The target is the 2,3-diketo-L-gulonate-binding periplasmic protein YiaO, from Gammaproteobacteria.

Target sequence: MTKVSGGLMGSFSPLYSVFSMPYLFDGERHFHDVMSNPDIMNDVYQSTKDQGFVGVGWYDSGQRNFYTTDEPIHEASDLEGKKIRVMQSEKAVNTMKLLGASPVVMSQEEVYTALQQGILDGAENNEFALTAARHGEVVNYYTLDGHTRIPDIILFNSNTLSSLTDPQREAVMSAIDESTKFQLEQWSQSVEEARKSIKDDFNVEINEVDIAPFQDAVQAMYDDLKSHPEQYSLYQKIKNTSSNQ

Starting binder sequence: MNTEELISKLEQKAENGGFDGEDFIADGFVKVLRKKGFSDKEIEEIFDIVFDNVPPEEFIERIKEFEEYF

Modelled complex:
């Protein structure tokens, strides 16, 4: 069993790449309702089975926001020409390009040094990149634009579930579900504490923005999604879940 | 063995397997499997089966090369 960012899963299955679409979710509750819905997730989880692995669960990794070394982001035009690190994800690259940034794909371990040396003008992630990964030591601004929320995916070898007895399999799947519930119970408090530490321990300024111009800038990604019927069908299931508020 | 000892042992096994989230998964295993009547030995054996059966190495290596977190 292993855990990976859902942002990396797009290279193995285009269905996983839908979860990297900017502004896909209406909020944390919508994200949790989608990720816990087997009518949405079963096809996504099984989409890698012939490659030897399947999804069996998930964790929240929160909202991804910009953090920058020298300038806060107050509007999308402030990103023009900025070198922004992204994970190896086509959706992440396209999001940065449409916002006017210059995306730089690199491993997470390289980001601290690249920020410190001025190779990057910024990156994007949740609050724990600044605190636990200590990027708050080498940046000055965290902008709450909330462009993505990407699940972590818990993966099994495709044969693991078949190698368990029925009682063992039921218990393992229940244990994974319980681990998700425990992670979610800790999440909001952990984010609150991290935001306080960003300001108080790292002296990073947090700012809010009007997200409507950011949403408008990335609209072309949703128009392109219509040319991919399986991805578009999954997107429609996700949006129909939010209409049940 | 007491609950904290068993959880700590499973956390170490998950950590050694490279699972980021070891405290959540270890707690979930002990809590749920004990309630379902599994012995501590059976819990450890099931945990070993699950963590020894990772996705194929060639896909794990590709995921690590693409590198992403958090």
């Amino acid at each position: 069993m292993t855990k990976v960012s859902g942002g990396l899963m797009g290279s193995f299955s285009p269905l996983y790449s839908v979860f990297s679409m900017p502004y896909l979710f209406d909020g944390e509750r919508h994200f949790h309702d989608v990720m816990s819905n087997p009518d949405i997730m079963n096809d996504v989880y099984q989409s890698t089975k012939d490659q030897g692995f399947v999804g069996v669960g998930w964790y929240d990794s929160g909202q991804r926001n910009f953090y920058t070394t020298d300038e806060p982001i107050h509007e999308a035009s402030d990103l023009e020409g900025k070198k922004i690190r992204v994970m190896q994800s086509e959706k992440a690259v396209n999001t940065m390009k449409l916002l006017g940034a210059s995306p730089v794909v690199m491993s997470q371990e390289e980001v601290y040094t690249a920020l410190q040396q001025g190779i990057l003008d910024g990156a994007e992630n949740n609050e724990f990149a600044l605190t636990a990964a200590r990027h708050g030591e080498v940046v000055n601004y965290y902008t709450l634009d909330g462009h993505t929320r990407i699940p972590d995916i818990i993966l099994f070898n495709s044969n693991t579930l078949s190698s368990l007895t029925d009682p063992q399999r039921e218990a393992v799947m229940s244990a994974i579900d319980e681990s998700t519930k425990f992670q979610l119970e800790q999440w909001s408090q952990s984010v609150e504490e991290a935001r306080k530490s960003i300001k108080d321990d790292f002296n990073v300024e947090i700012n809010e923005v009007d997200i409507a111009p950011f949403q408008d800038a990335v609209q072309a990604m949703y128009d392109d999604l219509k040319s991919h019927p399986e991805q578009y069908s999954l997107y429609q299931k996700i949006k129909n879940t939010s209409s049940n508020q | 063995m007491n609950t904290e000892e068993l959880i700590s042992k499973l956390e170490q096994k998950a950590e050694n397997g490279g699972f980021d989230g070891e405290d959540f998964i270890a707690d979930g295993f002990v809590k749920v499997l004990r309630k379902k009547g599994f012995s501590d030995k059976e819990i450890e054996e099931i945990f070993d089966i699950v963590f020894d059966n990772v996705p194929p190495e060639e896909f794990i290596e590709r995921i690590k090369e693409f590198e992403e977190y958090f």

All structures and binding effects described here are computed estimates, and only experiments could confirm them.

## Trial 1: position 38

The mutation p.Phe38Tyr adds a hydroxyl to a binder loop residue that rests against the target's Pro167, Gln168 and Ala171. Were the binder to take it on, the predicted result would be a large loss of binding. No reliable bound structure emerges, so the cause is uncertain, but the hydroxyl may lack room or a hydrogen-bond partner.

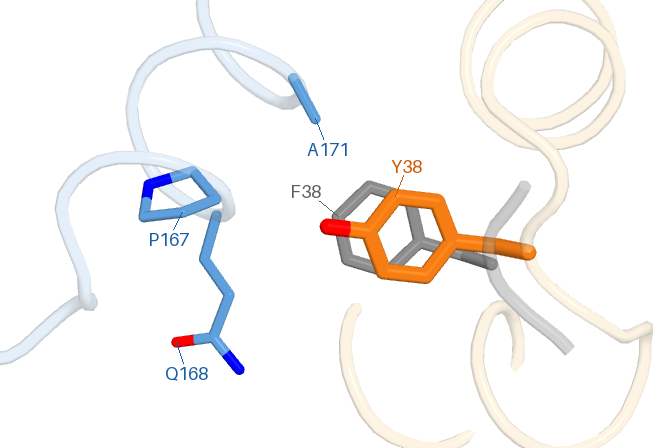
The site of p.Phe38Tyr by target Pro167, Gln168 and Ala171, with the old side chain in gray, the new in orange and the target's residues in blue. Each close-up shows one of several predicted models, with close polar atoms joined by dashes; some don't hold up in repeat predictions, and the text doesn't count them.

## Trial 2: positions 33 and 55

This trial pairs p.Leu33Trp, where the binder's second helix touches target Ala171, with p.Pro55Asn, where a loop lies against target Thr2 and Phe53. Predicted affinity for the target is much worse.

Trp33 reaches target Val172 and hydrogen-bonds to the Ala171 backbone, but Asn55 only grazes target Asn157. Binder Phe38 also leaves Pro167, and binder Asn53 stops packing against Thr160. Crowding by tryptophan or a loop loosened without proline could be responsible.

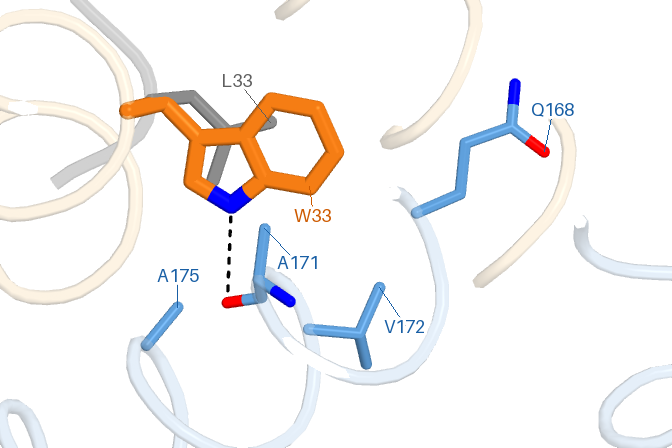
The mutation p.Leu33Trp with target Gln168, Ala171, Val172 and Ala175.

## Trial 3: position 46

Ile46, in the binder's third helix, contacts target Gln168, and p.Ile46Val shortens it by one carbon. As long as this mutation is included, the binder is expected to fall far behind the starting design. The complex cannot be modelled with confidence. The missing carbon may help fill the interface or support the binder's own fold.

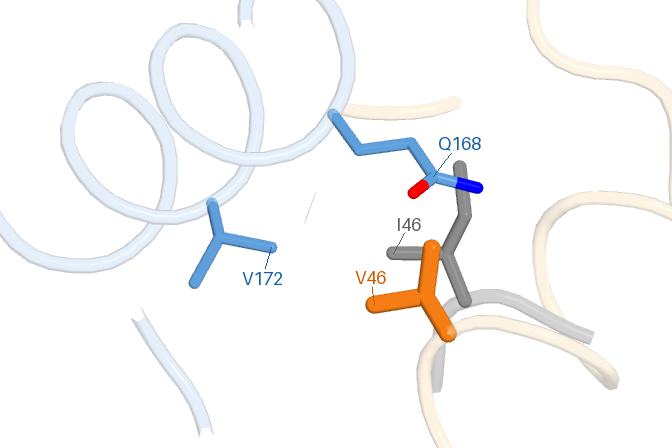
The mutation p.Ile46Val with target Gln168 and Val172.

## Trial 4: position 70

The mutation p.Phe70Asn replaces the binder's last residue, which only brushes the target's Ser61, Gln108, Asn125 and Asn126. Our model suggests that it enhances recognition of the target, and this becomes the best design so far.

Asn70 settles against target Ala132. Elsewhere, binder Asp23, Phe29 and Lys31 gain contacts with target Lys3, Met1 and Phe182 respectively, while binder Phe38 leaves Pro167. A small polar residue probably suits these polar surroundings better than a poorly buried aromatic ring.

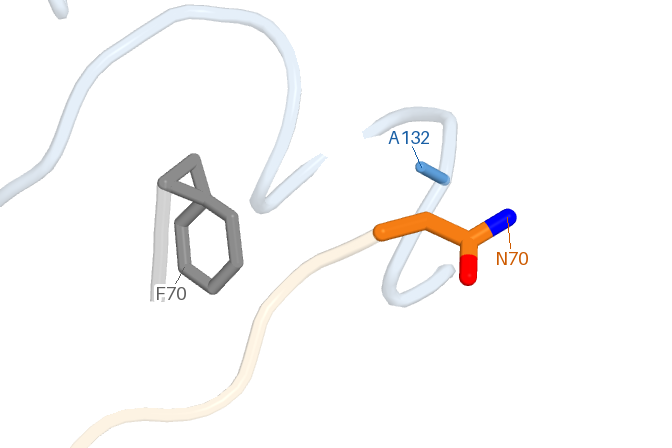
The mutation p.Phe70Asn near target Ala132, with the old binder laid onto the new pose.

## Trial 5: positions 27 and 54

Here p.Asp27Arg changes a second-helix residue lying against target Phe182, and p.Val54Lys changes a loop residue with only faint contact to target Met1, Thr2 and Asn157. Were the binder to take on both, the predicted result would be an improvement in binding. The pair joins p.Phe70Asn in the best design so far.

Arg27 stays against Phe182, and Lys54 makes a backbone hydrogen bond to Asn157. Binder Phe38 regains Pro167, although binder Gly17 and Asp23 let go of target Lys3. Arginine plausibly suits an aromatic neighbor better than aspartate does, and lysine may suit a partly exposed loop, but neither can be credited alone.

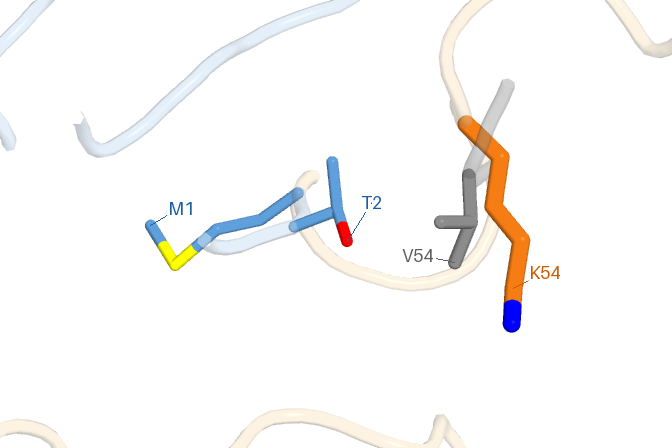
The mutation p.Val54Lys with target Met1 and Thr2.

## Trial 6: position 55

The mutation p.Pro55Leu puts a flexible hydrophobic residue in place of the loop proline that meets target Thr2 and Phe53. Computed affinity drops sharply relative to the best design so far.

Leu55 keeps Thr2 but trades Phe53 for Asn157. Farther away, binder Phe19 leaves target Met1, Thr2 and Lys3 for Gln186. Proline's rigid ring may hold the loop in a shape that keeps the target's N-terminal segment seated against the binder.

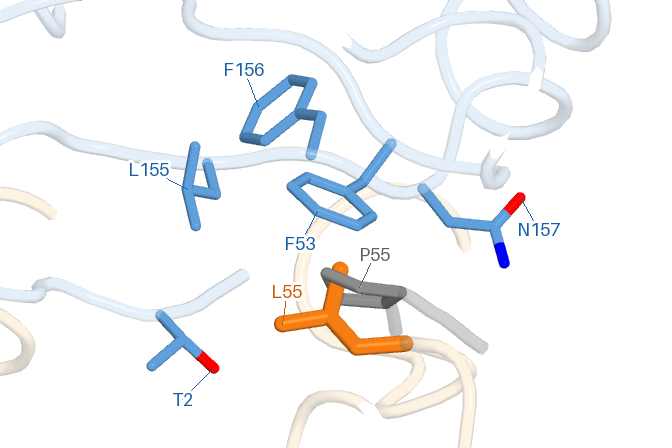
The mutation p.Pro55Leu with target Thr2, Phe53, Leu155, Phe156 and Asn157.

## Trial 7: position 55

With p.Pro55Phe, the same proline beside target Thr2 and Phe53 becomes aromatic. A binder carrying this mutation is predicted to underperform the best design so far by a wide margin.

Phe55 keeps the old contacts and adds target Met1, Leu155, Phe156 and Asn157. Yet binder Phe19 again leaves the target's N-terminus, this time for Trp187 and Ser190. Extra local packing apparently cannot replace proline's shape, and losing proline could also account for trial 2.

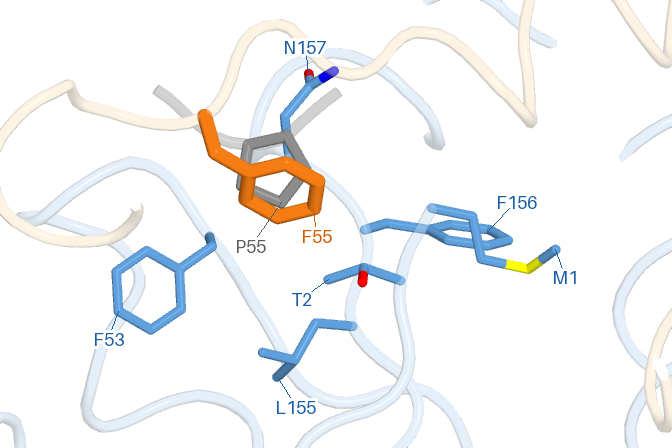
The mutation p.Pro55Phe with target Met1, Thr2, Phe53, Leu155, Phe156 and Asn157.

## Trial 8: positions 50 and 59

This trial combines p.Val50Leu and p.Phe59Ile. Val50, in the binder's third helix, touches target Met1, Phe156 and Val172 and shares a backbone hydrogen bond with Met1. Phe59, in the fourth helix, sits among target Val4, Met9, Phe12, Phe53 and Leu155. Our model suggests that the pair hardly affects recognition, and neither is kept.

Leu50 preserves valine's contacts. Ile59 holds Phe53 and Leu155 and exchanges the rest for Thr2 and Phe156, while binder Asn53 shifts its backbone bonding from Met1 and Thr160 to Asn157. Both sites remain hydrophobic, which probably lets them repack.

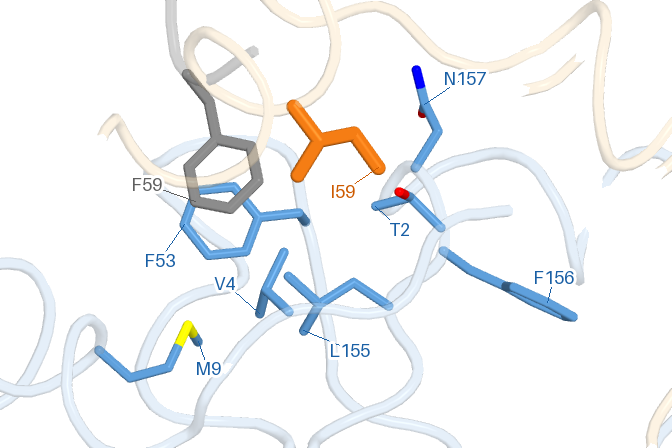
The mutation p.Phe59Ile with target Thr2, Val4, Met9, Phe53, Leu155, Phe156 and Asn157.

## Trial 9: position 65

The mutation p.Glu65Lys reverses the charge of a fourth-helix binder residue that has no consistent target contact. Were the binder to take it on, binding is predicted to stay about the same, so it is left out. Lys65 just skims target Ser107 and Gln108, and binder Asn53 loses its backbone bond to Met1. Position 65 seems too peripheral for charge to matter much.

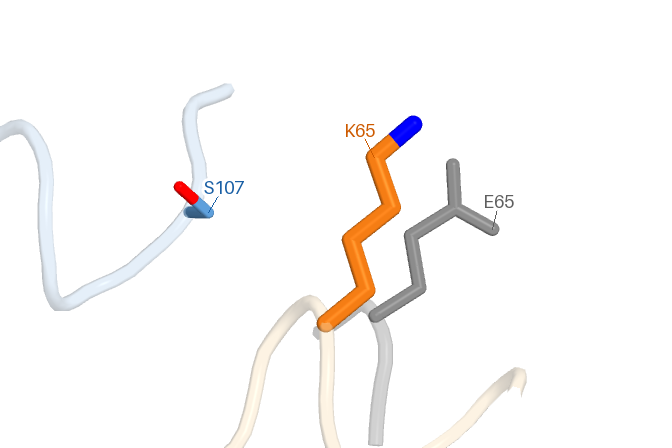
The mutation p.Glu65Lys near target Ser107.

## Trial 10: positions 62 and 65

Now p.Glu65Lys, at that peripheral site, accompanies p.Arg62Leu, where the binder's fourth helix leans on target Phe12. Predicted affinity is maintained, and the pair is not carried forward.

Leu62 still meets Phe12, and Lys65 again skims Ser107 and Gln108. Binder Asn53 loses its Met1 bond, and binder Pro56 leaves target Phe53. Since p.Glu65Lys alone is neutral, position 62 likely contributes nonpolar surface more than charge.

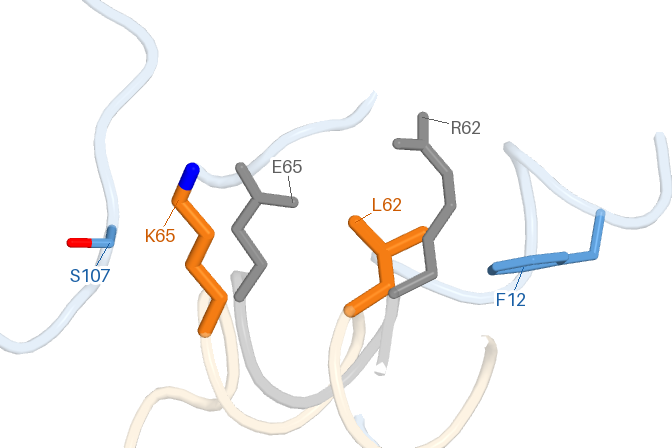
The mutations p.Arg62Leu and p.Glu65Lys with target Phe12 and Ser107.

## Trial 11: positions 36 and 67

The mutation p.Lys36Arg alters a second-helix residue that forms a salt bridge with target Glu170 and touches Ala171. It comes with p.Glu67Ser, in the binder's tail, which lightly contacts target Lys3 and Leu8. With both included, the binder is expected to track the best design so far closely, and neither is retained.

Arg36 keeps Ala171 without the salt bridge, Ser67 brushes Leu8 and Gln108, and binder Val32 gains Ala171. Neither original charge appears essential.

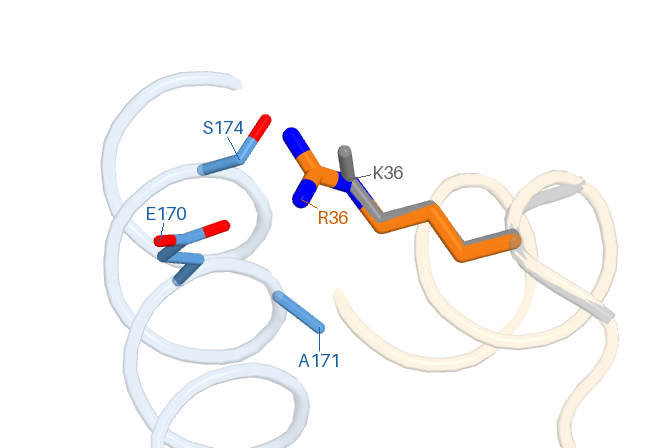
The mutation p.Lys36Arg with target Glu170, Ala171 and Ser174.

## Trial 12: position 50

Here p.Val50Leu stands alone, enlarging the binder residue that meets target Met1, Phe156 and Val172. Our model suggests that recognition is essentially unaffected, so valine stays.

Leu50 keeps those contacts and the backbone bond to Met1. Binder Asn53 loses Thr160, binder Phe29 replaces Ile25 against target Ile176, and binder Arg62 gains a hydrogen bond to Ser11. The pocket seems to accommodate the extra carbon without rewarding it.

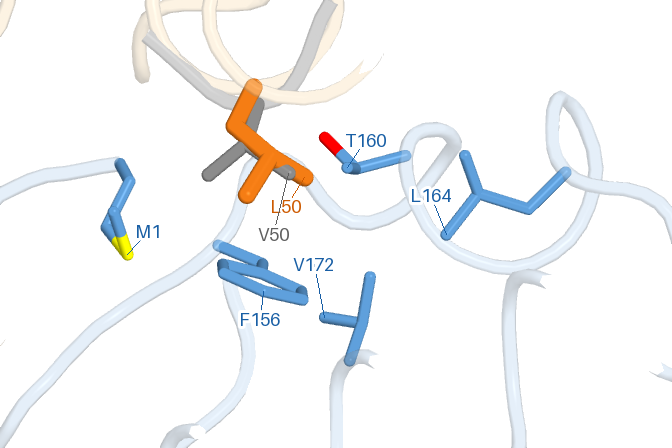
The mutation p.Val50Leu with target Met1, Phe156, Thr160, Leu164 and Val172.

## Trial 13: position 66

The mutation p.Phe66Asn removes an aromatic ring from the binder's fourth helix, where it contacts target Leu8 and Gln88. Were the binder to adopt it, the computed result would be little change in binding, and it is set aside. Asn66 retains only Leu8, and binder Glu68 loses contact with Gln108. The ring probably contributes little at this edge of the interface.

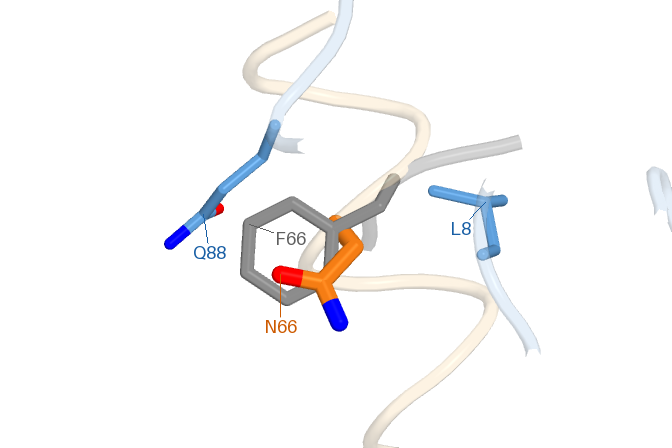
The mutation p.Phe66Asn with target Leu8 and Gln88.

## Trial 14: position 36

This trial isolates p.Lys36Arg, at the binder lysine that pairs with target Glu170 and touches Ala171. Predicted affinity holds level, and lysine is kept. Arg36 again contacts Ala171 with no salt bridge, suggesting that the ion pair is worth little, as is common where water competes for both charges.

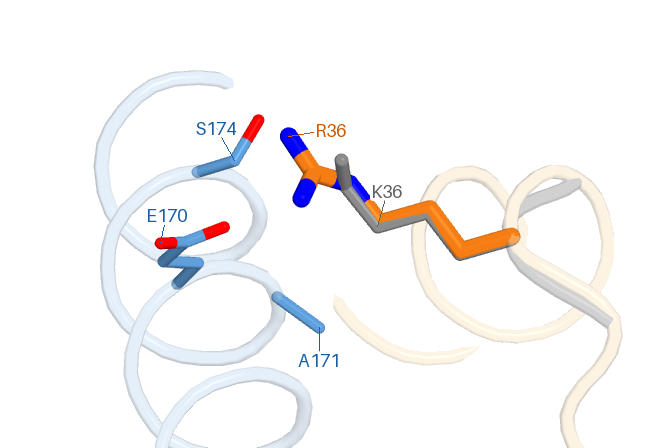
The mutation p.Lys36Arg with target Glu170, Ala171 and Ser174.

## Trial 15: positions 25 and 50

The mutation p.Ile25Met changes a second-helix residue touching target Met1 and Ile176. It is paired with p.Val50Leu, beside target Met1, Phe156 and Val172. With both present, the binder is predicted to roughly match the best design so far, which stands unchanged.

Binder Met25 extends to target Ile154 and Ser179 as well. Leu50 keeps valine's contacts, and binder Asn53 again loses Thr160. Flexible methionine seems to fit this hydrophobic patch, but its longer reach brings no evident advantage.

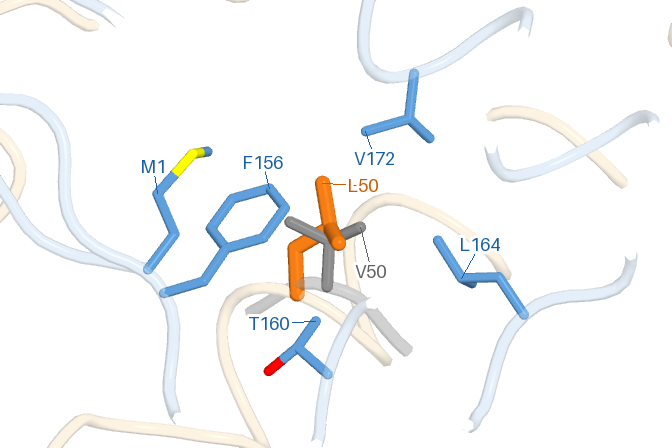
The mutation p.Val50Leu with target Met1, Phe156, Thr160, Leu164 and Val172.

## Trial 16: positions 31 and 67

Binder Lys31, in the second helix, lies against target Glu178 and Phe182 and forms a salt bridge with Glu178, while Glu67 in the tail grazes target Lys3 and Leu8. This trial applies p.Lys31Arg and p.Glu67Tyr. Our model suggests that together they strongly hinder recognition, and both are dropped.

Arg31 keeps the salt bridge but loses the packing, and Tyr67 hydrogen-bonds to the backbone of target Lys3. Binder Phe19 abandons Met1, Thr2 and Lys3 for Trp187 and Ser190, as in trial 7. Tyrosine may draw the target's N-terminus out of position, though the lost packing at position 31 could also be responsible.

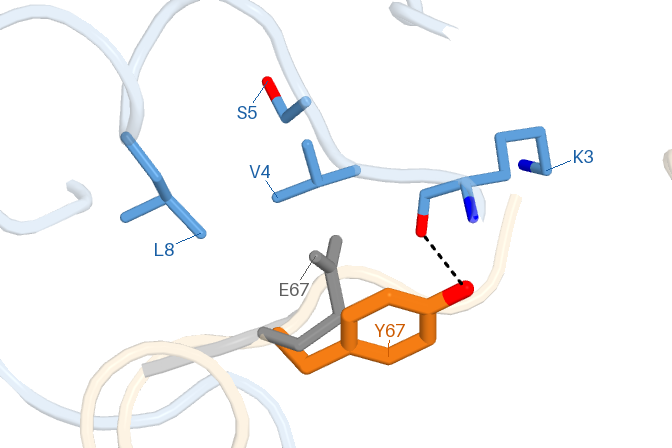
The mutation p.Glu67Tyr with target Lys3, Val4, Ser5 and Leu8.

## Trial 17: position 20

The mutation p.Asp20Leu removes the charge from a binder loop residue that lies against target Lys3 and forms a salt bridge with it. Were the binder to take it on, no real change in binding would be expected, so aspartate remains.

Leu20 makes only glancing contact with Lys3 and Tyr59. Binder Phe29 gains Met1, Val50 gains Thr160, and Phe59 loses Val4. The salt bridge appears dispensable, or these small shifts offset its loss.

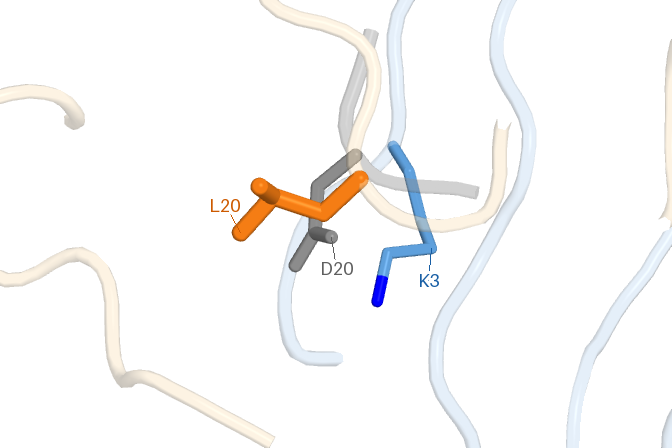
The mutation p.Asp20Leu beside target Lys3.

## The resulting design

The best design overall comes from trial 5 and carries p.Asp27Arg, p.Val54Lys and p.Phe70Asn. It is predicted to bind better than the starting design, and its interface is modelled with confidence.

Final binder sequence: MNTEELISKLEQKAENGGFDGEDFIARGFVKVLRKKGFSDKEIEEIFDIVFDNKPPEEFIERIKEFEEYN

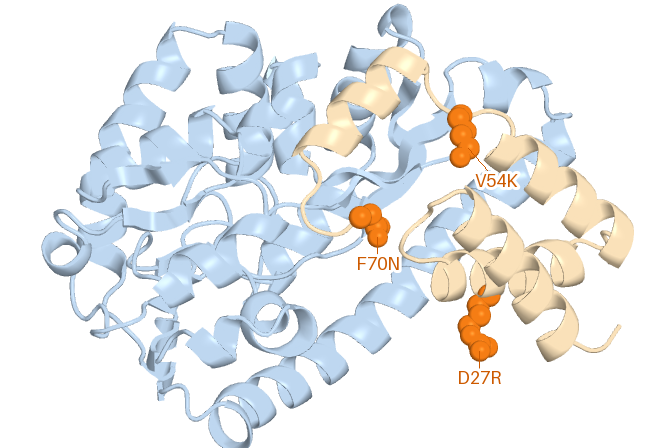
The whole final complex, with the target in pale blue, the binder in pale orange and side chains that differ from the start as orange spheres.

## What the target wants

The predictions favor a largely hydrophobic interface around the target's N-terminus. Binder Phe19, Ile25, Val50 and Phe51 surround target Met1, and Pro55 meets Thr2 and Phe53. Keep proline at 55, since every design that replaces it fares far worse. Phe19 is never mutated, but its departure from the N-terminus repeatedly accompanies large predicted losses.

Along the target helix running from Pro167 to Gln186, the binder presents Phe24, Phe29, Val32, Leu33, Phe38 and Ile46. The predictions favor phenylalanine at 38 and isoleucine at 46, where even an added hydroxyl or a missing carbon is costly. Positions 25, 50 and 59 accept the other hydrophobic side chains tried, without gain.

At the margins, the predictions favor asparagine over phenylalanine at 70, and arginine at 27 together with lysine at 54. Positions 20, 36, 62, 65 and 66 are tolerant, and the salt bridges to target Lys3 and Glu170 appear optional. Treat tryptophan at 33 and the pairing of Arg31 with Tyr67 with caution, although their individual effects are unresolved. Above all, avoid adding local contacts at the expense of the packing around the target's N-terminus.